# Review of a minibinder against an iron-only hydrogenase system regulator

The starting design was a 72-residue helical minibinder that laid its first two helices against a largely loop-built surface of an iron-only hydrogenase system regulator from Sporomusaceae. All structures and binding effects described here were computed, and none was measured.

Target sequence: MNSTLRIVLGNTERTAEEVISFFRHHVDDFAGLHMEAVETNPQRVGQLIIDVQAPSESVDTAKLRKMLNETGECMFQVDSIEKR

Starting binder: SEEEERELLESVQKILQRILNAFKKKKISLEDLIERAERFIERVSEENDPEVTRKLEEIFEEVVREAEEFLQ

This is the structural model for those sequences.
């Protein structure tokens, strides 16, 4: 059974496409997973929302948030990860 | 509105400060800083009027100037 991981990123000048490419190439847990950008409010500059389809059992969101903040520190901050 | 413009400019400043900090920590090059900041300012400017665009260009120029001064 799959869940959607909704990853909210802030304080970034990167585009969603650039972040998805980064996730695909640098985050082993995301290799081969479907990822989509969620449309955001254009007035809210610097926010990105990425949905990742992942197996429900494979996700420790606290560990993932820490790893993403460390790996992506030059690109973004991770504001939240929610399993839906 | 004036509040929305102020919030936009503050957000842009914070984002560019993150890029500048990465440069000062030697995690990205000056060329990378300029490219990233320029592309970002251009993208934001496309959604705003000429008066806001001028202010965005001033912010960009100050960030580049600060980066160049850091190298001296």
């Amino acid at each position: 059974m799959n869940s959607t991981l909704r990853i909210v990123l802030g304080n970034t000048e990167r585009t969603a496409e650039e972040v998805i490419s980064f996730f695909r190439h640098h985050v082993d847990d995301f290799a081969g997973l479907h990822m989509e950008a969620v449309e955001t409010n254009p007035q809210r500059v610097g926010q990105l929302i990425i949905d990742v389809q992942a197996p429900s059992e494979s996700v420790d969101t606290a560990k993932l948030r820490k790893m993403l903040n460390e790996t992506g520190e030059c690109m973004f901050q991770v504001d939240s990860i929610e399993k839906r | 509105s004036e509040e929305e413009e102020r919030e936009l400019l503050e957000s842009v400043q914070k984002i560019l400060q993150r890029i500048l900090n990465a440069f000062k920590k030697k995690k990205i090059s000056l060329e990378d800083l300029i490219e990233r900041a320029e592309r970002f300012i251009e993208r934001v400017s496309e959604e705003n009027d000429p008066e806001v665009t001028r202010k965005l260009e001033e912010i960009f120029e100050e960030v580049v100037r600060e980066a160049e001064e850091f190298l001296q």

On binder helix 1, L8 rested on target V45, I15 on target N11, T12, E13 and V45, and I19 on target E13. Binder R18 hydrogen-bonded to the backbone of target N11 and lay against target F76. In the following loop, K27 formed a salt bridge with target E73 and touched target C74.

From helix 2, R36 paired with target E13 and hydrogen-bonded to the backbone of target C74, while R39 paired with target E18. Binder F40 covered target E13 and V45, and binder R43 hydrogen-bonded to the backbone of target E13. All mutations below were in the binder, and the parent means the best design up to that point.

## 1. K14R/I15A/A22L

Predicted affinity fell sharply with K14R/I15A/A22L. The design could not be placed reliably on the target, so only the old contacts offered clues. Binder K14 and A22 had been marginal, whereas I15 had been central, making its truncation a plausible but unisolated cause.

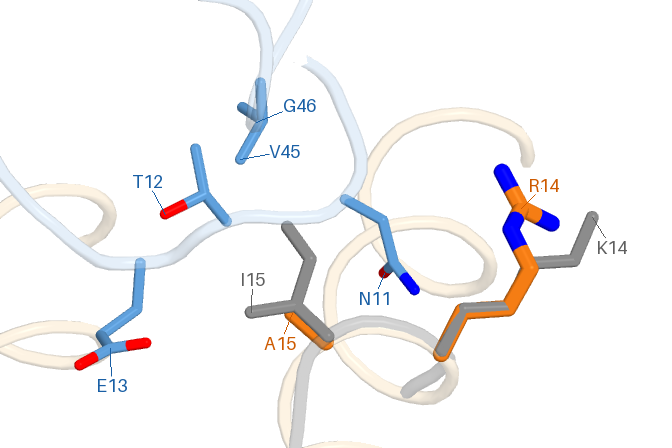
I15A and K14R overlaid on the parent near target N11, T12, E13 and V45, with old side chains gray, new ones orange and target residues blue. These views use one predicted model apiece and draw its polar contacts as dashes; some don't hold up in repeat predictions, and the text doesn't count them.

## 2. S11D/Q13R/R18A

S11D/Q13R/R18A was a better predicted binder and became the parent. Binder S11 had only grazed target V45; D11 packed against it, hydrogen-bonded to its backbone and formed a salt bridge with target R44. Binder E7 also reached target R44, while F40 lost target V45.

Binder position 13 made no lasting contact either way, and A18 gave up the arginine's hydrogen bond and its contact with target F76. Placing a carboxylate beside the target's arginine probably outweighed these losses, though it was not tested alone.

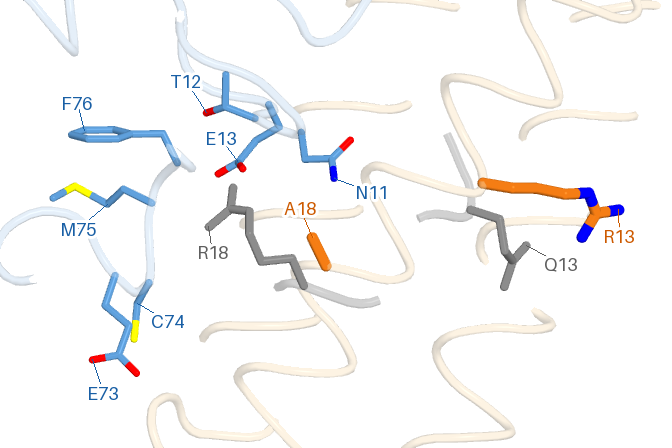
R18A and Q13R, shown with target N11, E13, C74 and F76.

## 3. K14S/R36N/F40R

K14S/R36N/F40R was predicted to bind far more weakly, and no dependable complex emerged. Binder R36 and F40 had both lain against target E13. A short, neutral asparagine could not keep the salt bridge, and arginine replaced an aromatic face with a flexible charge, so either may have contributed.

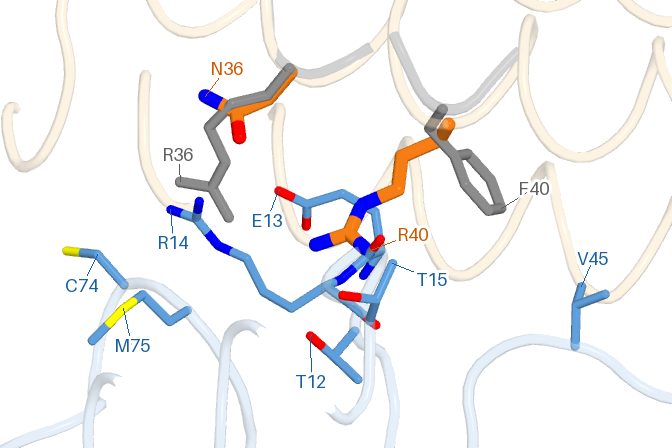
R36N and F40R overlaid on the parent near target E13, R14, V45 and C74.

## 4. E4K/V12L/R39L

E4K/V12L/R39L gave a much poorer predicted binder with no clear placement. In the parent, E4 had touched target Q43, V12 had brushed target V45 and R39 had paired with target E18. These contacts did not reveal which mutation mattered.

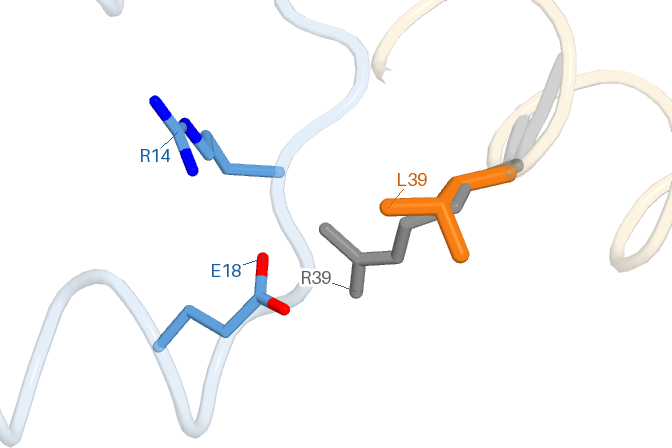
R39L overlaid on the parent beside target R14 and E18.

## 5. E4R/R36M/R43D

Predicted affinity dropped steeply with E4R/R36M/R43D. Binder R36 and R43 had donated hydrogen bonds to the target backbone, which methionine and aspartate side chains cannot do. The aspartate may also have been repelled by target E13, although the modelled complex was too uncertain to check.

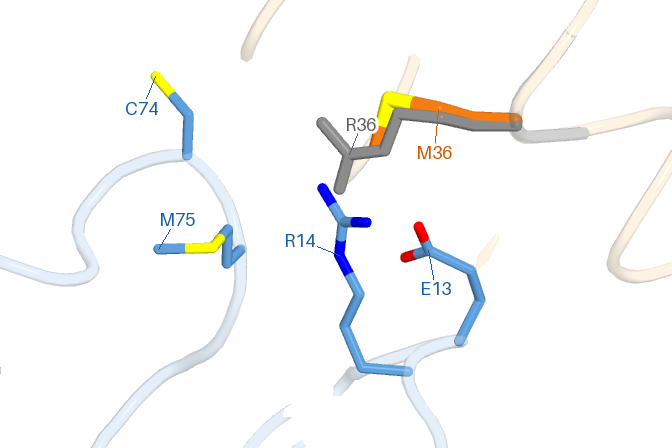
R36M overlaid on the parent near target E13, R14, C74 and M75.

## 6. K27R/I28E/R39L

K27R/I28E/R39L was predicted to be very harmful and left the binding mode unresolved. Binder K27 had leaned on target C74, with I28 just in reach of it. A glutamate there might have sat badly near target E73, but R39L, shared with design 4, was also a suspect.

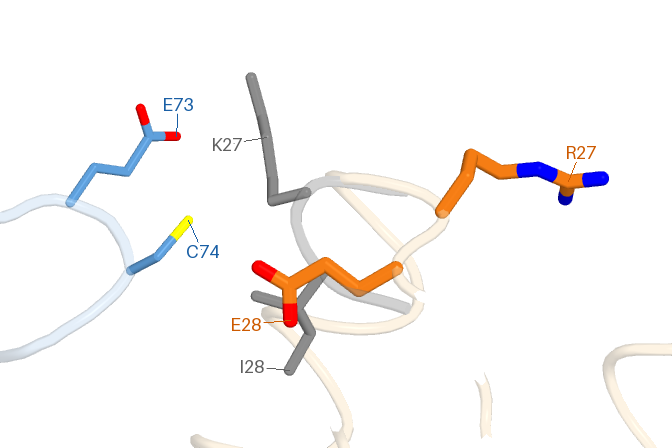
K27R and I28E overlaid on the parent beside target E73 and C74.

## 7. K14R/I15T/I19L

Predicted affinity rose with K14R/I15T/I19L, and all three mutations were carried forward. Binder T15 kept target T12 and E13 but shed the isoleucine's contacts with target N11, V45 and G46. Binder R14 settled against target N11, despite the nearby positive charge of target R44. Binder L19 stayed on target E13, and F40 regained target V45.

Threonine is branched like isoleucine but carries a hydroxyl, which may have suited this polar loop. Since design 1 also contained K14R, its fall more likely came from I15A or A22L.

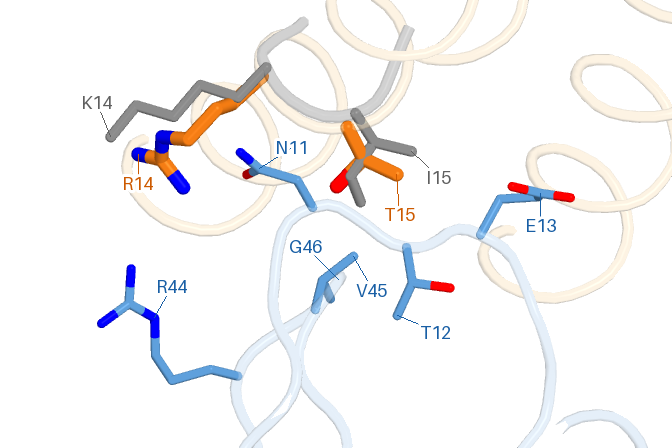
I15T and K14R, shown with target N11, T12, E13, R44 and V45.

## 8. A22S/R39L/F40I

A22S/R39L/F40I was a far poorer predicted binder than the new parent, with no trustworthy arrangement. Binder A22 had touched target C74, and F40 had spanned target E13 and V45. Isoleucine may have lacked the ring's reach, though R39L again confounded the reading.

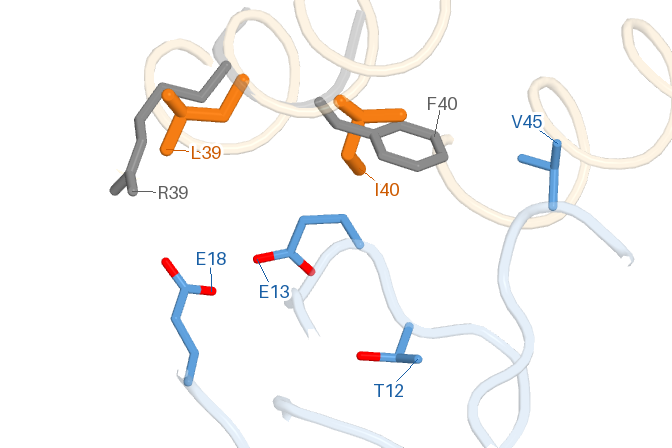
F40I and R39L overlaid on the parent near target E13, E18 and V45.

## 9. T15R/A22F/R43S

With T15R/A22F/R43S, predicted binding was much weaker and the binder's position was uncertain. Arginine may have crowded the space binder T15 had occupied against target T12 and E13. Phenylalanine added rigid bulk near target C74, and serine was probably too short to reach the backbone of target E13.

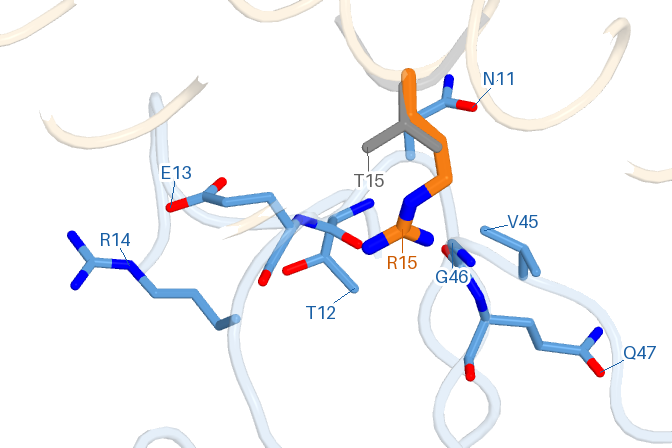
T15R overlaid on the parent near target N11, T12, E13, V45 and G46.

## 10. E7F/D11E/A18S

E7F/D11E/A18S lowered predicted affinity greatly and yielded no reliable interface. Binder E7 and D11 had both contacted target R44, while A18 had scarcely met target N11. Removing one acid and lengthening the other may have spoiled the fit around that arginine.

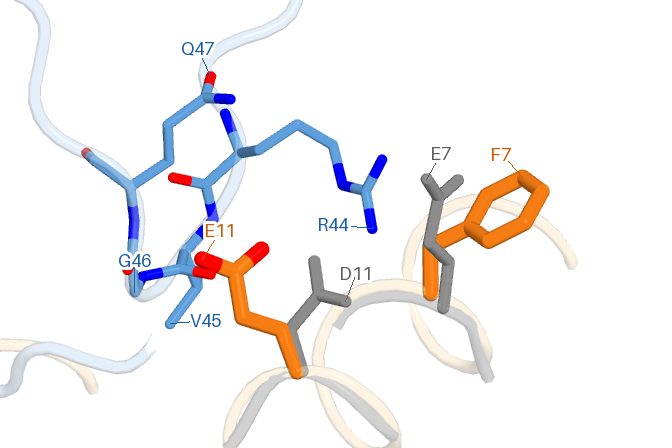
D11E and E7F overlaid on the parent near target R44, V45 and G46.

## 11. E7F/D11E/R43V

E7F/D11E/R43V was also predicted to be strongly harmful, again without a settled placement. Valine could not supply the hydrogen bond from binder R43 to target E13. The repeat added suspicion to E7F/D11E without separating the two.

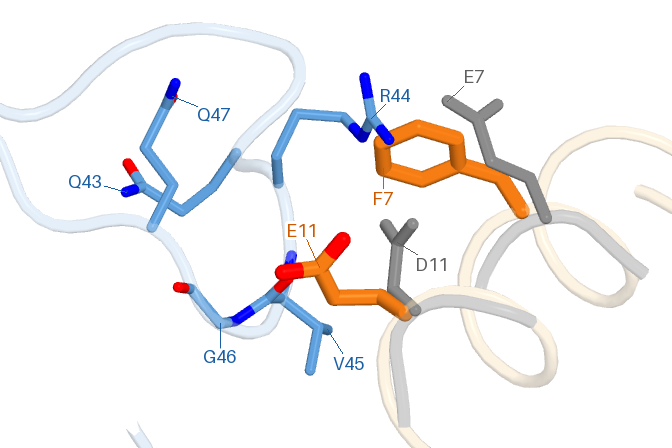
D11E and E7F overlaid on the parent near target Q43, R44 and V45.

## 12. E7W/L19Y/K27F

A large fall in predicted affinity followed E7W/L19Y/K27F. Aromatic rings replaced the binder side chains facing target R44, E13 and E73, removing the charge that had paired with E73. Crowding of this charged surface was plausible, but there was no credible complex to inspect.

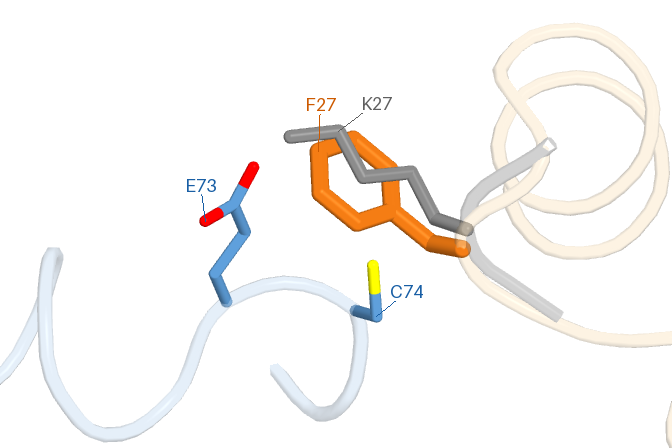
K27F overlaid on the parent beside target E73 and C74.

## 13. V12L/F40I/R43H

V12L/F40I/R43H was predicted to bind much more weakly, with no defined orientation. Both helix 2 mutations shortened side chains that had reached target E13, possibly costing packing and a backbone hydrogen bond. V12L, near target V45 and also present in design 4, could not be cleared.

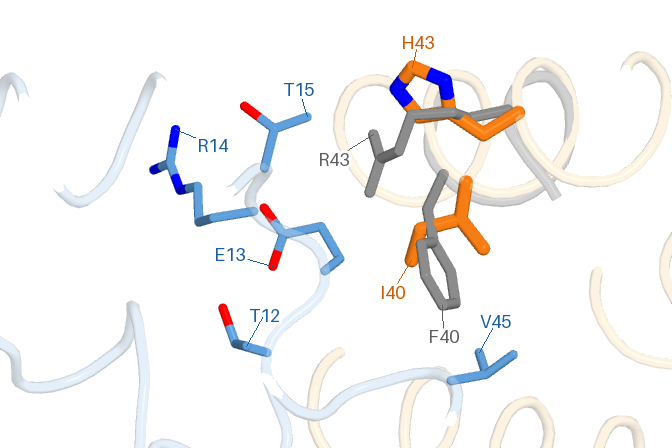
F40I and R43H overlaid on the parent near target E13, T15 and V45.

## 14. R36E/F40Y/R43L

R36E/F40Y/R43L made a far poorer predicted binder that could not be positioned with any certainty. All three original side chains had engaged target E13. Reversing the charge at binder position 36 probably turned attraction into repulsion, so little could be learned about the milder F40Y.

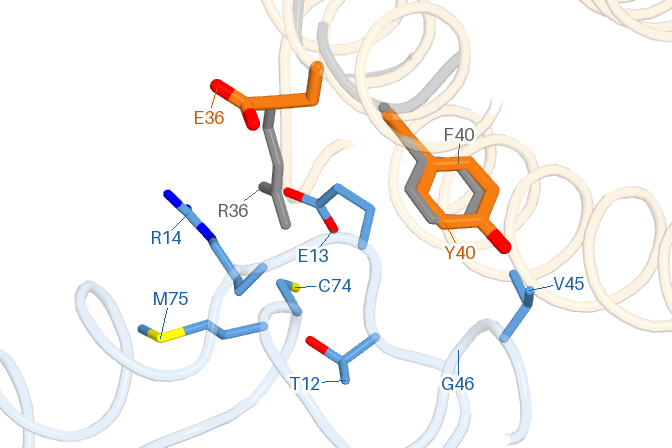
R36E and F40Y overlaid on the parent near target E13, R14, V45 and C74.

## 15. E7Q/R36G/F40H

Predicted affinity fell heavily with E7Q/R36G/F40H, and the interface was undetermined. Glycine removed the binder side chain linking target E13 and C74 and may have loosened helix 2. Histidine offered target V45 a smaller, more polar ring, and glutamine removed a charge near target R44.

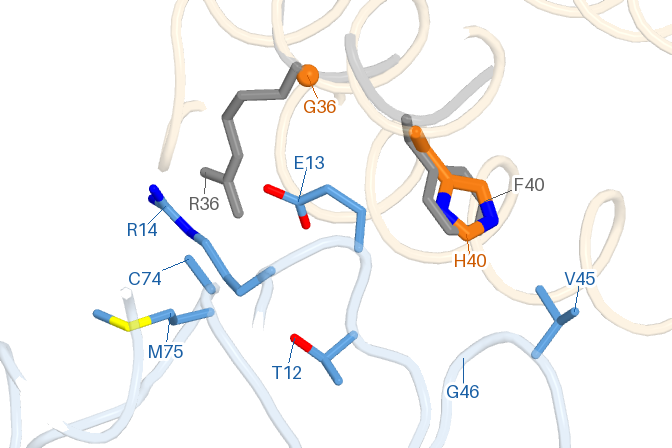
R36G and F40H overlaid on the parent near target E13, V45 and C74.

## 16. A22R/R39E/I59L

A22R/R39E/I59L was predicted to bind more tightly and was kept. Where binder A22 had touched only target C74, R22 hydrogen-bonded to the backbones of target N11, E73 and F76 and lay along target C74, M75 and F76. Arginine's reach and multiple donors probably suited the backbone carbonyls there, although this mutation was not isolated.

Binder E39 lost the salt bridge to target E18, and position 59 on helix 3 had no persistent target contact before or after. Binder A18 closed on target N11 as binder R14 left it; E7 lost target R44, and K27 lost target C74. The bridge to target E18 was dispensable here, so its loss alone was a weak explanation for the R39L designs.

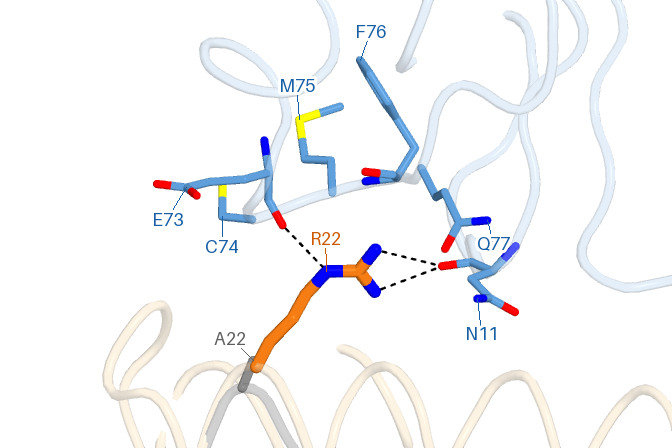
A22R, shown with target N11, E73, C74, M75 and F76.

## The best design and what the target favors

Design 16 was the best overall and a far better predicted binder than the start, with a confidently modelled interface. It carried S11D/Q13R/K14R/I15T/R18A/I19L/A22R/R39E/I59L.

Final binder: SEEEERELLEDVRRTLQALLNRFKKKKISLEDLIERAEEFIERVSEENDPEVTRKLEELFEEVVREAEEFLQ

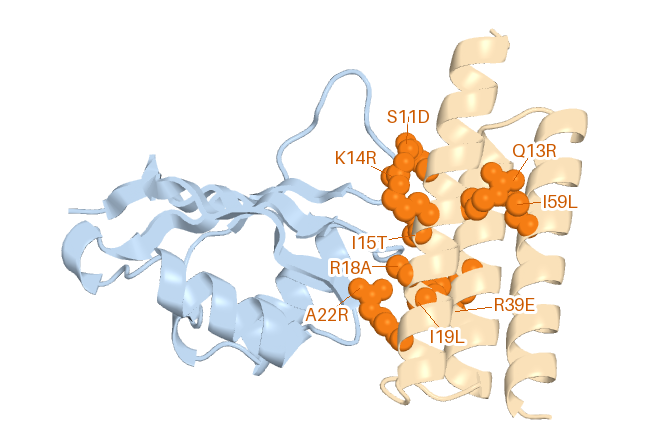
The final complex, with the target pale blue, the binder pale orange and side chains that differ from the start as orange spheres.

The predictions favored surrounding target E13 with binder R36 for a salt bridge, R43 for a backbone hydrogen bond, F40 for aromatic packing, and modest side chains such as T15 and L19. On one flank, they favored a short acid at binder position 11 for target R44, with L8 against target V45. On the other, they favored arginine at binder position 22 to reach the target backbone, with K27 paired to target E73. Neither binder position 18 nor 39 needed its original arginine.

The predictions disfavored every combination that replaced binder R36, F40 or R43, put alanine or arginine at position 15, or introduced aromatics at positions 7, 19, 22 or 27. Because mutations always came in threes, these cautions applied most firmly to the combinations tried.